The binder covers a face of the GtfA extended beta-sheet meander domain-containing protein from Lactococcus lactis subsp. cremoris. This surface is mostly beta strand, with hydrophobic patches lying among charged and polar side chains, and a 72-residue minibinder meets it with four strands and their loops. Every structure and outcome here is a computed view of the interface, not a laboratory measurement.

Target sequence: MTIYNFNKGIGWASSGVEYAQAYRSNIFKKNKQIAKFIFTDMFQENLQPMAQNIGFEDDEIIWLYQSFTDVRISPTTFSVKDLEKEITFTIKEKKTSTNSVTYISEENGIRLMAYLDKVATDKVYKTELLVNGKLIQRDYYTYVKTFSEYFKPVDNSARLFQRRFFNDNGSVAYEELLNTRIAS

Starting binder: MIRRIFLPFDPSDETKALLLEIAAKFLDEIKKKGYDDWDITVIPDEDGYFYIAVRVNQRLVKAERFKLEEVR

Folding the sequences together gives this model.
């Protein structure tokens, strides 16, 4: 029998509720019982490192937004080399720093900023695509690209209008459409 | 599999027709290469500009900023 526990979120400064659930999970494992923990908030980062830090195993965790895909809960393993295989524009310049790599196109105004994991600095967890300094797309990675966010410029900011969640093979599993009308 | 031209805003009929005409030009290039999974999104910017983003197999292959008066 599988016991399902529902939680809204998890963070680096997690509450006693998450720690108590991780403790109960360890007791269930010692008794050879199966428990699953469902996290229902939207996360704009990989939740696996936070869940591992609290004491959850990857196979105990369900992220609701990803649960309609066949993508596993996983540490961030997508590499800079993997990302570069997917770049479709001619790179004029590549700027490397400790925490990021930026690719600048020969085509005017296209800029891809890749954000690197703090510990495994050859791994990419997020990219931002800018055209003429305006954010139009974010991609999120664990061992594959897991979802994308799409933006339109509004004044000096970017408004999210769509998300796509991908299967392991890169096909679109589902989309979320947000605030697409002017008179909302 | 996606095959879509998407306008995530509500342009006038005249503006929509012009934007779709521009998007059709990019679609012709996609069809010449035989791609079956494509997505073209046009989003508004300030001062009458627009961005067009062309994706094939969920990868951005082209992004361009343009103004309708400059496309004639």
């Amino acid at each position: 029998m599988t016991i399902y526990n529902f939680n809204k979120g998890i963070g680096w400064a997690s509450s006693g509720v998450e720690y108590a659930q991780a403790y109960r999970s360890n007791i269930f494992k010692k008794n050879k019982q199966i428990a699953k923990f469902i996290f229902t908030d939207m996360f704009q980062e990989n939740l696996q490192p936070m869940a591992q830090n609290i004491g959850f195993e990857d196979d105990e965790i369900i992220w609701l937004y990803q649960s309609f895909t066949d993508v596993r809960i996983s540490p961030t393993t997508f590499s800079v080399k993997d990302l570069e295989k997917e770049i479709t524009f001619t790179i004029k310049e590549k700027k490397t720093s400790t925490n990021s790599v930026t690719y600048i196109s020969e085509e005017n105004g296209i800029r891809l900023m890749a954000y690197l994991d703090k510990v495994a600095t050859d791994k990419v967890y997020k990219t931002e695509l800018l055209v003429n300094g305006k954010l139009i797309q974010r991609d999120y990675y664990t061992y594959v690209k897991t979802f994308s966010e799409y933006f339109k410029p509004v004044d000096n900011s970017a408004r999210l209008f769509q998300r796509r969640f991908f299967n392991d093979n890169g096909s679109v599993a589902y989309e979320e459409l947000l605030n697409t009308r002017i008179a909302s | 599999m996606i095959r879509r031209i998407f306008l995530p805003f509500d342009p006038s009929d005249e503006t929509k027709a012009l934007l779709l005409e521009i998007a059709a030009k990019f679609l012709d290039e996609i069809k010449k290469k035989g791609y079956d999974d494509w997505d073209i999104t046009v989003i508004p910017d300030e001062d009458g500009y627009f961005y067009i983003a062309v994706r094939v197999n969920q990868r951005l292959v082209k992004a361009e900023r343009f103004k309708l008066e400059e496309v004639r």

Each variant is compared with its parent, the best design up to that point.

## Position 55

Replacing arginine 55 with isoleucine, in the binder's third strand, greatly reduces predicted binding. The parent's Arg55 hydrogen-bonds to target Gln137 and lies against Tyr150, while the variant cannot be placed reliably. A short hydrocarbon side chain probably lacks both the reach and the polar tip this site favors.

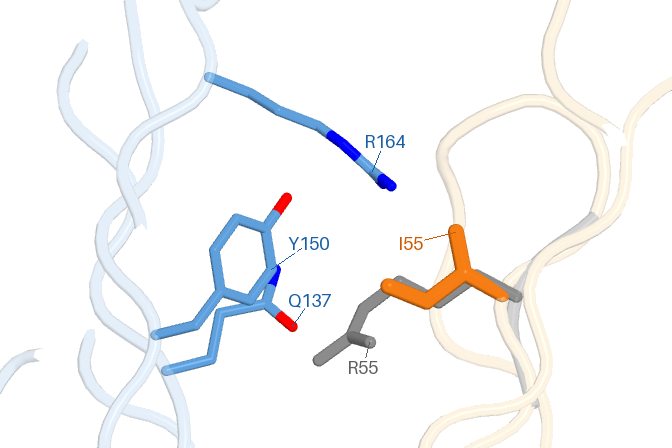
Arginine 55 to isoleucine, overlaid on the parent's pose near target Gln137, Tyr150 and Arg164, with the old side chain gray, the new one orange and target residues blue. The close-ups each come from a single predicted structure, whose polar contacts are dashed; the discussion ignores those that don't recur across predictions.

## Positions 2 and 55

Isoleucine 2 to arginine, in the first strand, together with arginine 55 to phenylalanine, comes out behind in the prediction. The parent's Ile2 touches target Val172, but the variant's placement is uncertain. Phenylalanine cannot reproduce the hydrogen bond to Gln137, and arginine brings charge to a hydrophobic contact, so either could be responsible.

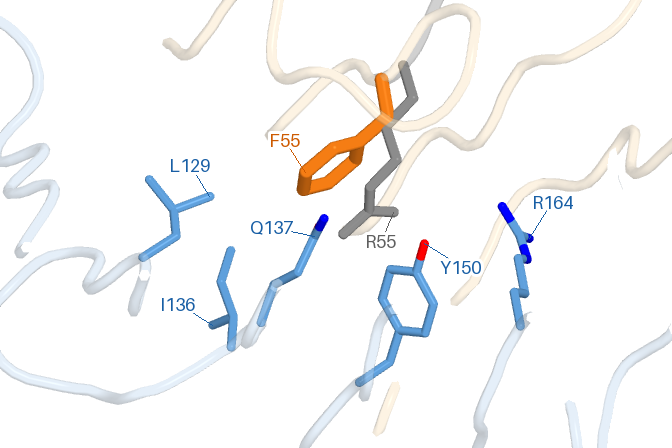
Arginine 55 to phenylalanine, with target Gln137, Tyr150 and neighbors.

## Position 9

Predicted affinity decreases sharply with phenylalanine 9 to asparagine, in the loop after the first strand. Phe9 only grazes target Thr180, so contacts do not explain why the variant finds no dependable pose. The ring may support the binder's own fold.

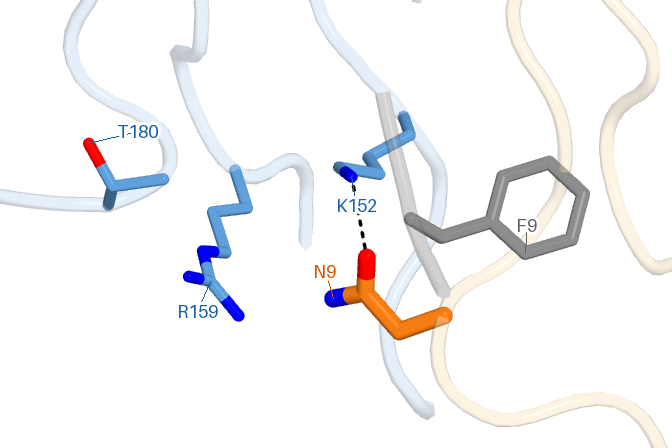
Phenylalanine 9 to asparagine, with target Lys152, Arg159 and Thr180.

## Positions 10 and 43

Aspartate 10 to glutamate, in that same loop, plus isoleucine 43 to leucine, in the second strand, improves predicted binding. Neither acid at position 10 holds a steady contact. Leu43 meets the same target residues as Ile43, namely Ile136, Lys152 and Phe161, while binder Arg4 gains a hydrogen bond to target Gln162. Leucine may fit this largely hydrophobic patch better, but the two effects cannot be separated. Both replacements enter the parent.

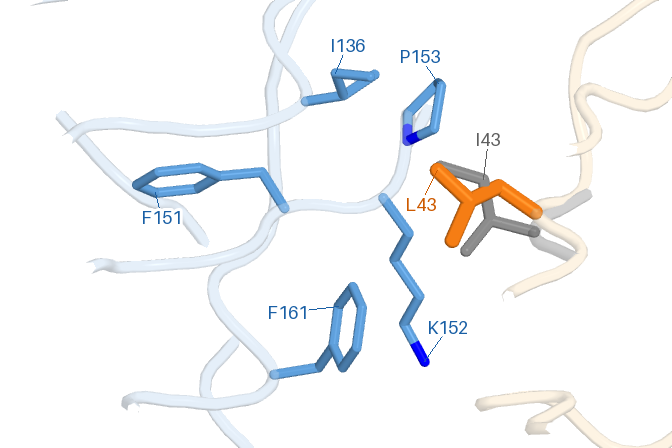
Isoleucine 43 to leucine, with target Ile136, Lys152, Pro153 and Phe161.

## Position 2

With isoleucine 2 to leucine, the binder is predicted to bind more weakly. Ile2 rests against target Arg164 and Val172, whereas leucine only brushes Arg164 and Glu175, and binder Arg4 loses its bond to Gln162. The two side chains are isomers, which suggests that shape matters here.

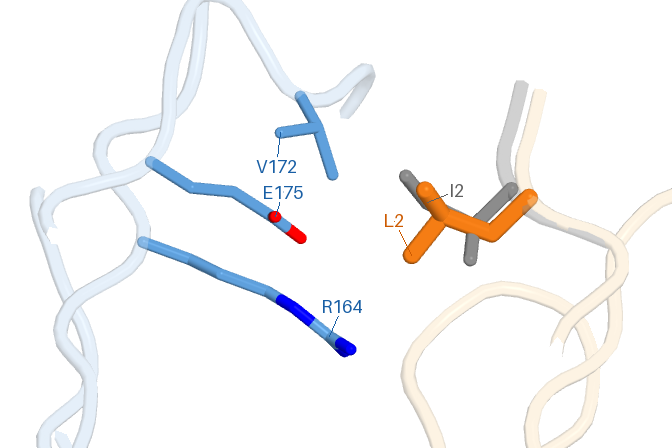
Isoleucine 2 to leucine, with target Arg164, Val172 and Glu175.

## Position 55

Arginine 55 to valine falls far behind in the prediction. The contacts with target Gln137 and Tyr150 give way to an unreliable placement. Valine suits a strand, but like isoleucine it offers no side-chain hydrogen bond.

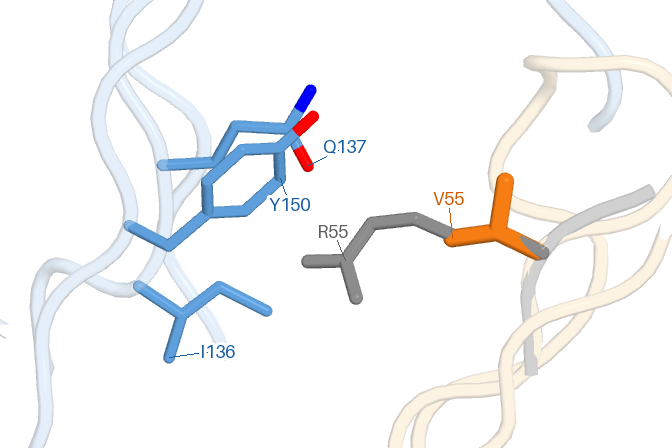
Arginine 55 to valine, overlaid on the parent's pose near target Ile136, Gln137 and Tyr150.

## Position 6

Predicted affinity increases when phenylalanine 6, in the first strand, becomes glutamine. The ring lies against target Phe161 and Leu177, whereas the amide hydrogen-bonds to Gln162. Binder Arg4 gives up its own bond to Gln162, and binder Tyr51 loses touch with Pro153. A well-placed polar partner seems worth more here than the hydrophobic contact. Gln6 is carried forward.

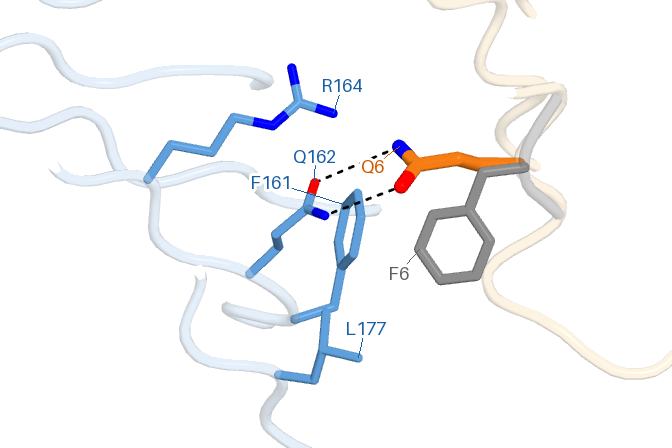
Phenylalanine 6 to glutamine, with target Phe161, Gln162 and Leu177.

## Position 7

Leucine 7 to isoleucine, just beyond the first strand, leaves predicted binding essentially unchanged. Leucine has no lasting target contact and isoleucine merely skims Arg181, so there is little to gain or lose. The parent keeps leucine.

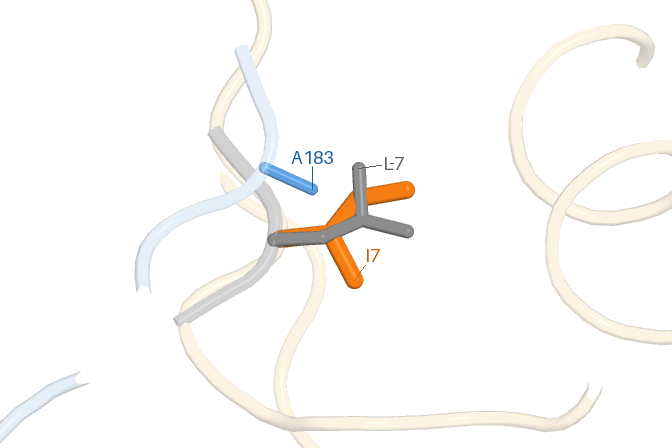
Leucine 7 to isoleucine, with target Ala183.

## Position 32

Lysine 32 to arginine, in the binder's helix, comes out about level in the prediction. Neither side chain engages the target consistently, and the charge is conserved. Lysine stays.

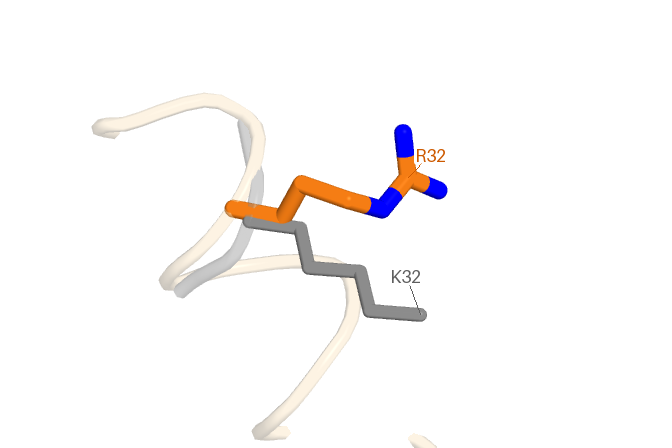
Lysine 32 to arginine, with no target residue near enough to draw.

## Position 60

Changing leucine 60 to valine, in the fourth strand, causes a large drop in predicted affinity. Both residues make a backbone hydrogen bond to target Thr88 and touch Leu129. Elsewhere, binder Glu46 loses a salt bridge to target Lys134, and binder Tyr51 trades packing against Asn132 for Pro153. The local contacts do not explain the loss, though the shorter, beta-branched valine may seat the binder differently.

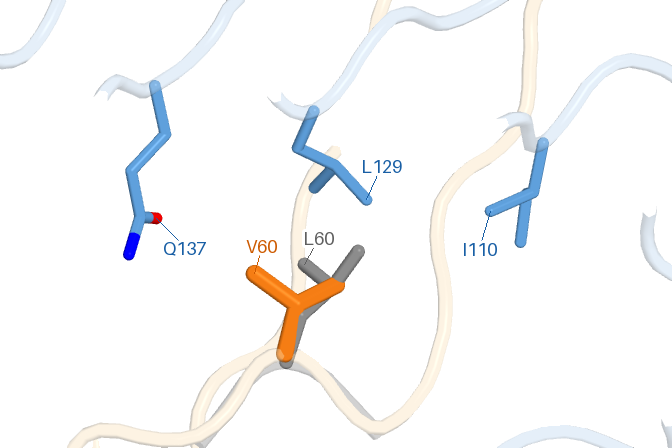
Leucine 60 to valine, with target Ile110, Leu129 and Gln137.

## Positions 55 and 60

The variant combining arginine 55 to leucine with leucine 60 to isoleucine is predicted to bind much more weakly. It has no trustworthy pose to compare with the parent's contacts at target Gln137, Tyr150, Thr88 and Leu129. Other replacements at each position are costly alone, so both may contribute.

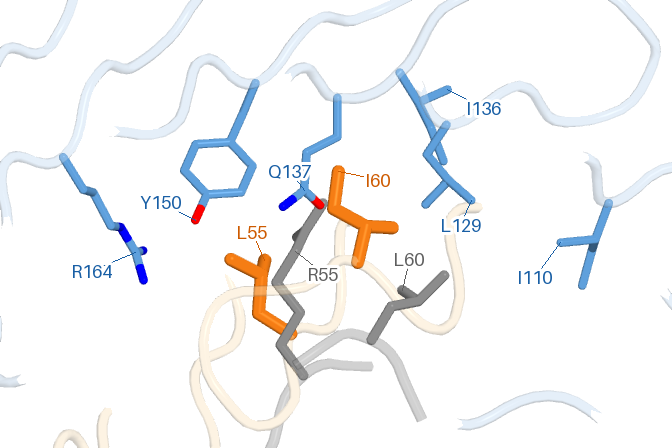
Arginine 55 to leucine and leucine 60 to isoleucine, with target Leu129, Gln137, Tyr150 and neighbors.

## Position 39

Aspartate 39 to isoleucine, in the second strand, strongly reduces predicted binding. Asp39 forms a salt bridge with target Arg164, and the variant cannot be positioned with confidence. Binder Arg4 also sits near Arg164, so the acid probably helps to offset two neighboring positive charges, which isoleucine cannot do.

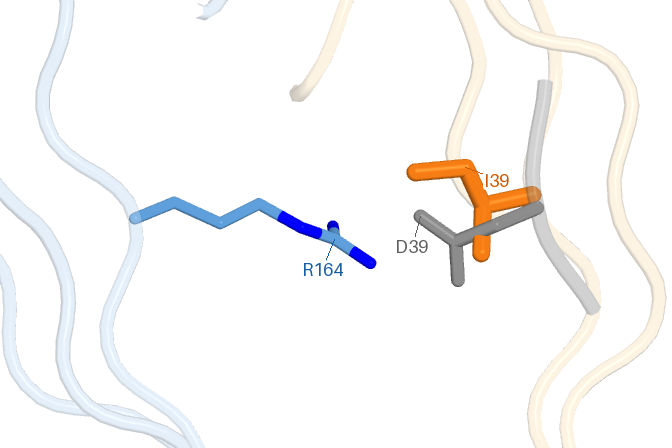
Aspartate 39 to isoleucine, with target Arg164.

## Position 51

Tyrosine 51 to isoleucine, in the third strand, comes out ahead in the prediction. The parent's tyrosine touches target Val131 and Asn132 and hydrogen-bonds to the latter. Isoleucine keeps Val131 and meets Lys134 instead of Asn132, while binder Ala63 loses contact with Val131. A compact aliphatic group may nestle better against the valine and the lysine's hydrocarbon stem, making the hydrogen bond dispensable. Ile51 joins the parent.

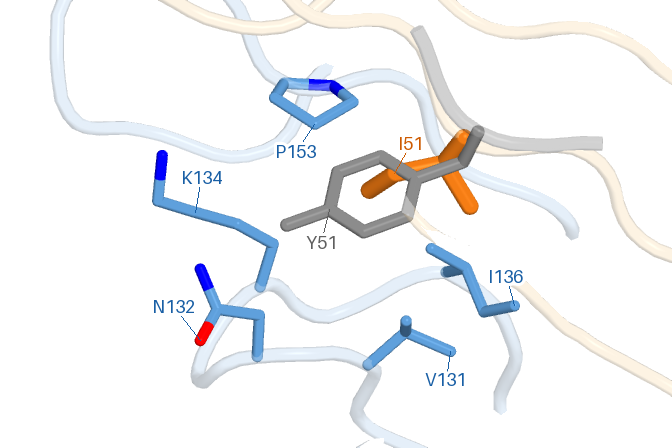
Tyrosine 51 to isoleucine, with target Val131, Asn132 and Lys134.

## Positions 2 and 43

Predicted binding is greatly reduced by isoleucine 2 to valine together with leucine 43 to glutamine. Val2 retains target Arg164 and adds Val172. Gln43 keeps Pro153 and hydrogen-bonds to the backbone of Phe151, but gives up leucine's contacts with Ile136, Lys152 and Phe161. Binder Asp45 also gains a hydrogen bond to target Asn132. The lost hydrophobic packing is the likelier cause, although neither replacement is tested alone.

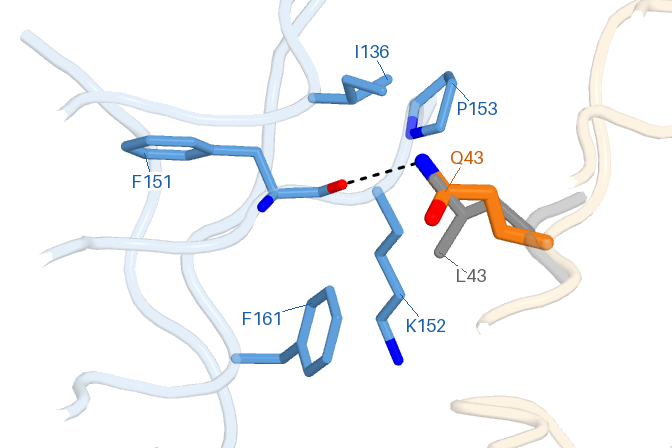
Leucine 43 to glutamine, with target Ile136, Phe151, Lys152, Pro153 and Phe161.

## Positions 55 and 63

Arginine 55 to isoleucine, paired with alanine 63 to aspartate in the fourth strand, ends up far behind in the prediction. The parent's Ala63 sits against target Ile110, and the variant's pose is unresolved. A carboxylate should be unwelcome there, but Ile55 alone is already very costly in the starting design, so the aspartate's share is unknown.

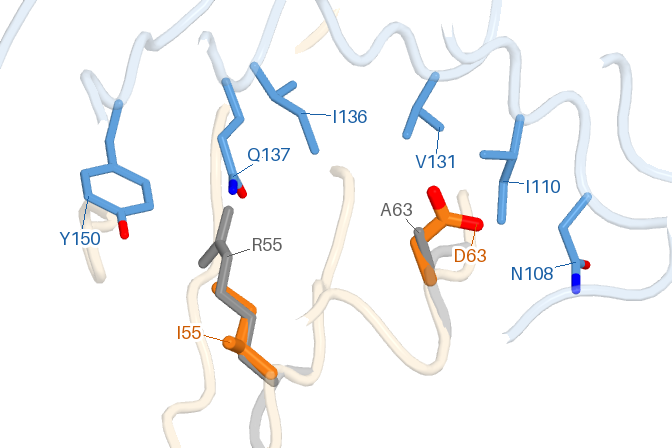
Arginine 55 to isoleucine and alanine 63 to aspartate, overlaid on the parent's pose near target Ile110, Gln137 and Tyr150.

## Position 65

Predicted affinity holds about steady with arginine 65 to threonine, in the fourth strand. Arginine leans on target Asn132, while threonine makes only glancing contact with it and Val131. This contact apparently contributes little, and the parent keeps arginine.

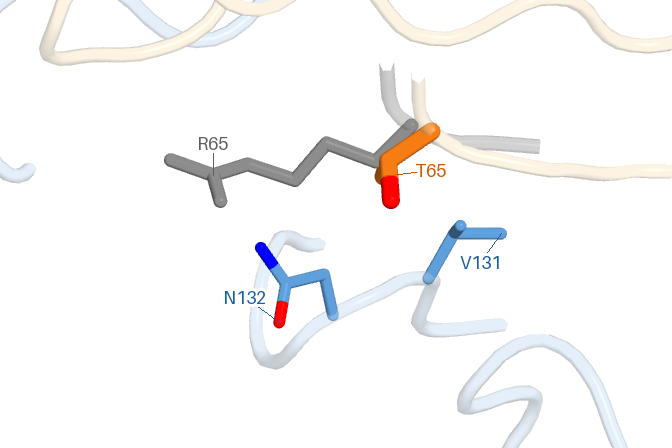
Arginine 65 to threonine, with target Val131 and Asn132.

## The best design

The best design carries phenylalanine 6 to glutamine, aspartate 10 to glutamate, isoleucine 43 to leucine and tyrosine 51 to isoleucine. It is predicted to bind much more tightly than the starting binder, with a confidently modelled interface.

Final binder: MIRRIQLPFEPSDETKALLLEIAAKFLDEIKKKGYDDWDITVLPDEDGYFIIAVRVNQRLVKAERFKLEEVR

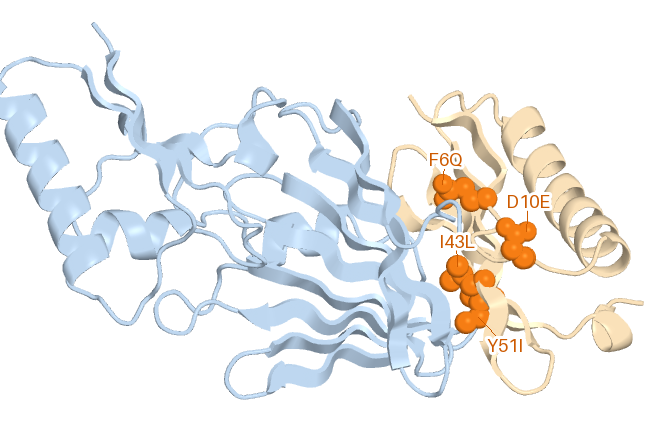
The final complex, with the target pale blue, the binder pale orange and side chains that differ from the start as orange spheres.

## What this target wants

The predictions favor specific polar partners: binder Arg55 for target Gln137 and Tyr150, Asp39 for Arg164, and Gln6 for Gln162. They also favor aliphatic side chains of particular shapes, with binder Leu43 against target Ile136, Lys152, Pro153 and Phe161, Ile51 against Val131 and Lys134, Leu60 against Ile110 and Leu129, and Ile2 beside Arg164.

Other modelled contacts remain untested. Binder Arg4 forms a salt bridge with target Glu175, Asp45 and Glu46 with Lys134, and Arg59 with Glu86. Binder Pro8 and Gln58 make backbone hydrogen bonds to target Lys152 and Lys145, respectively, and Gln58 also bonds to Arg164.

The predictions argue against hydrophobic replacements at binder positions 55 and 39, valine at 60, leucine at 2 and, less certainly, a polar residue at 43. They also favor keeping Phe9 despite its scant target contact. Positions 7, 32 and 65 tolerate the replacements tried, with no predicted gain.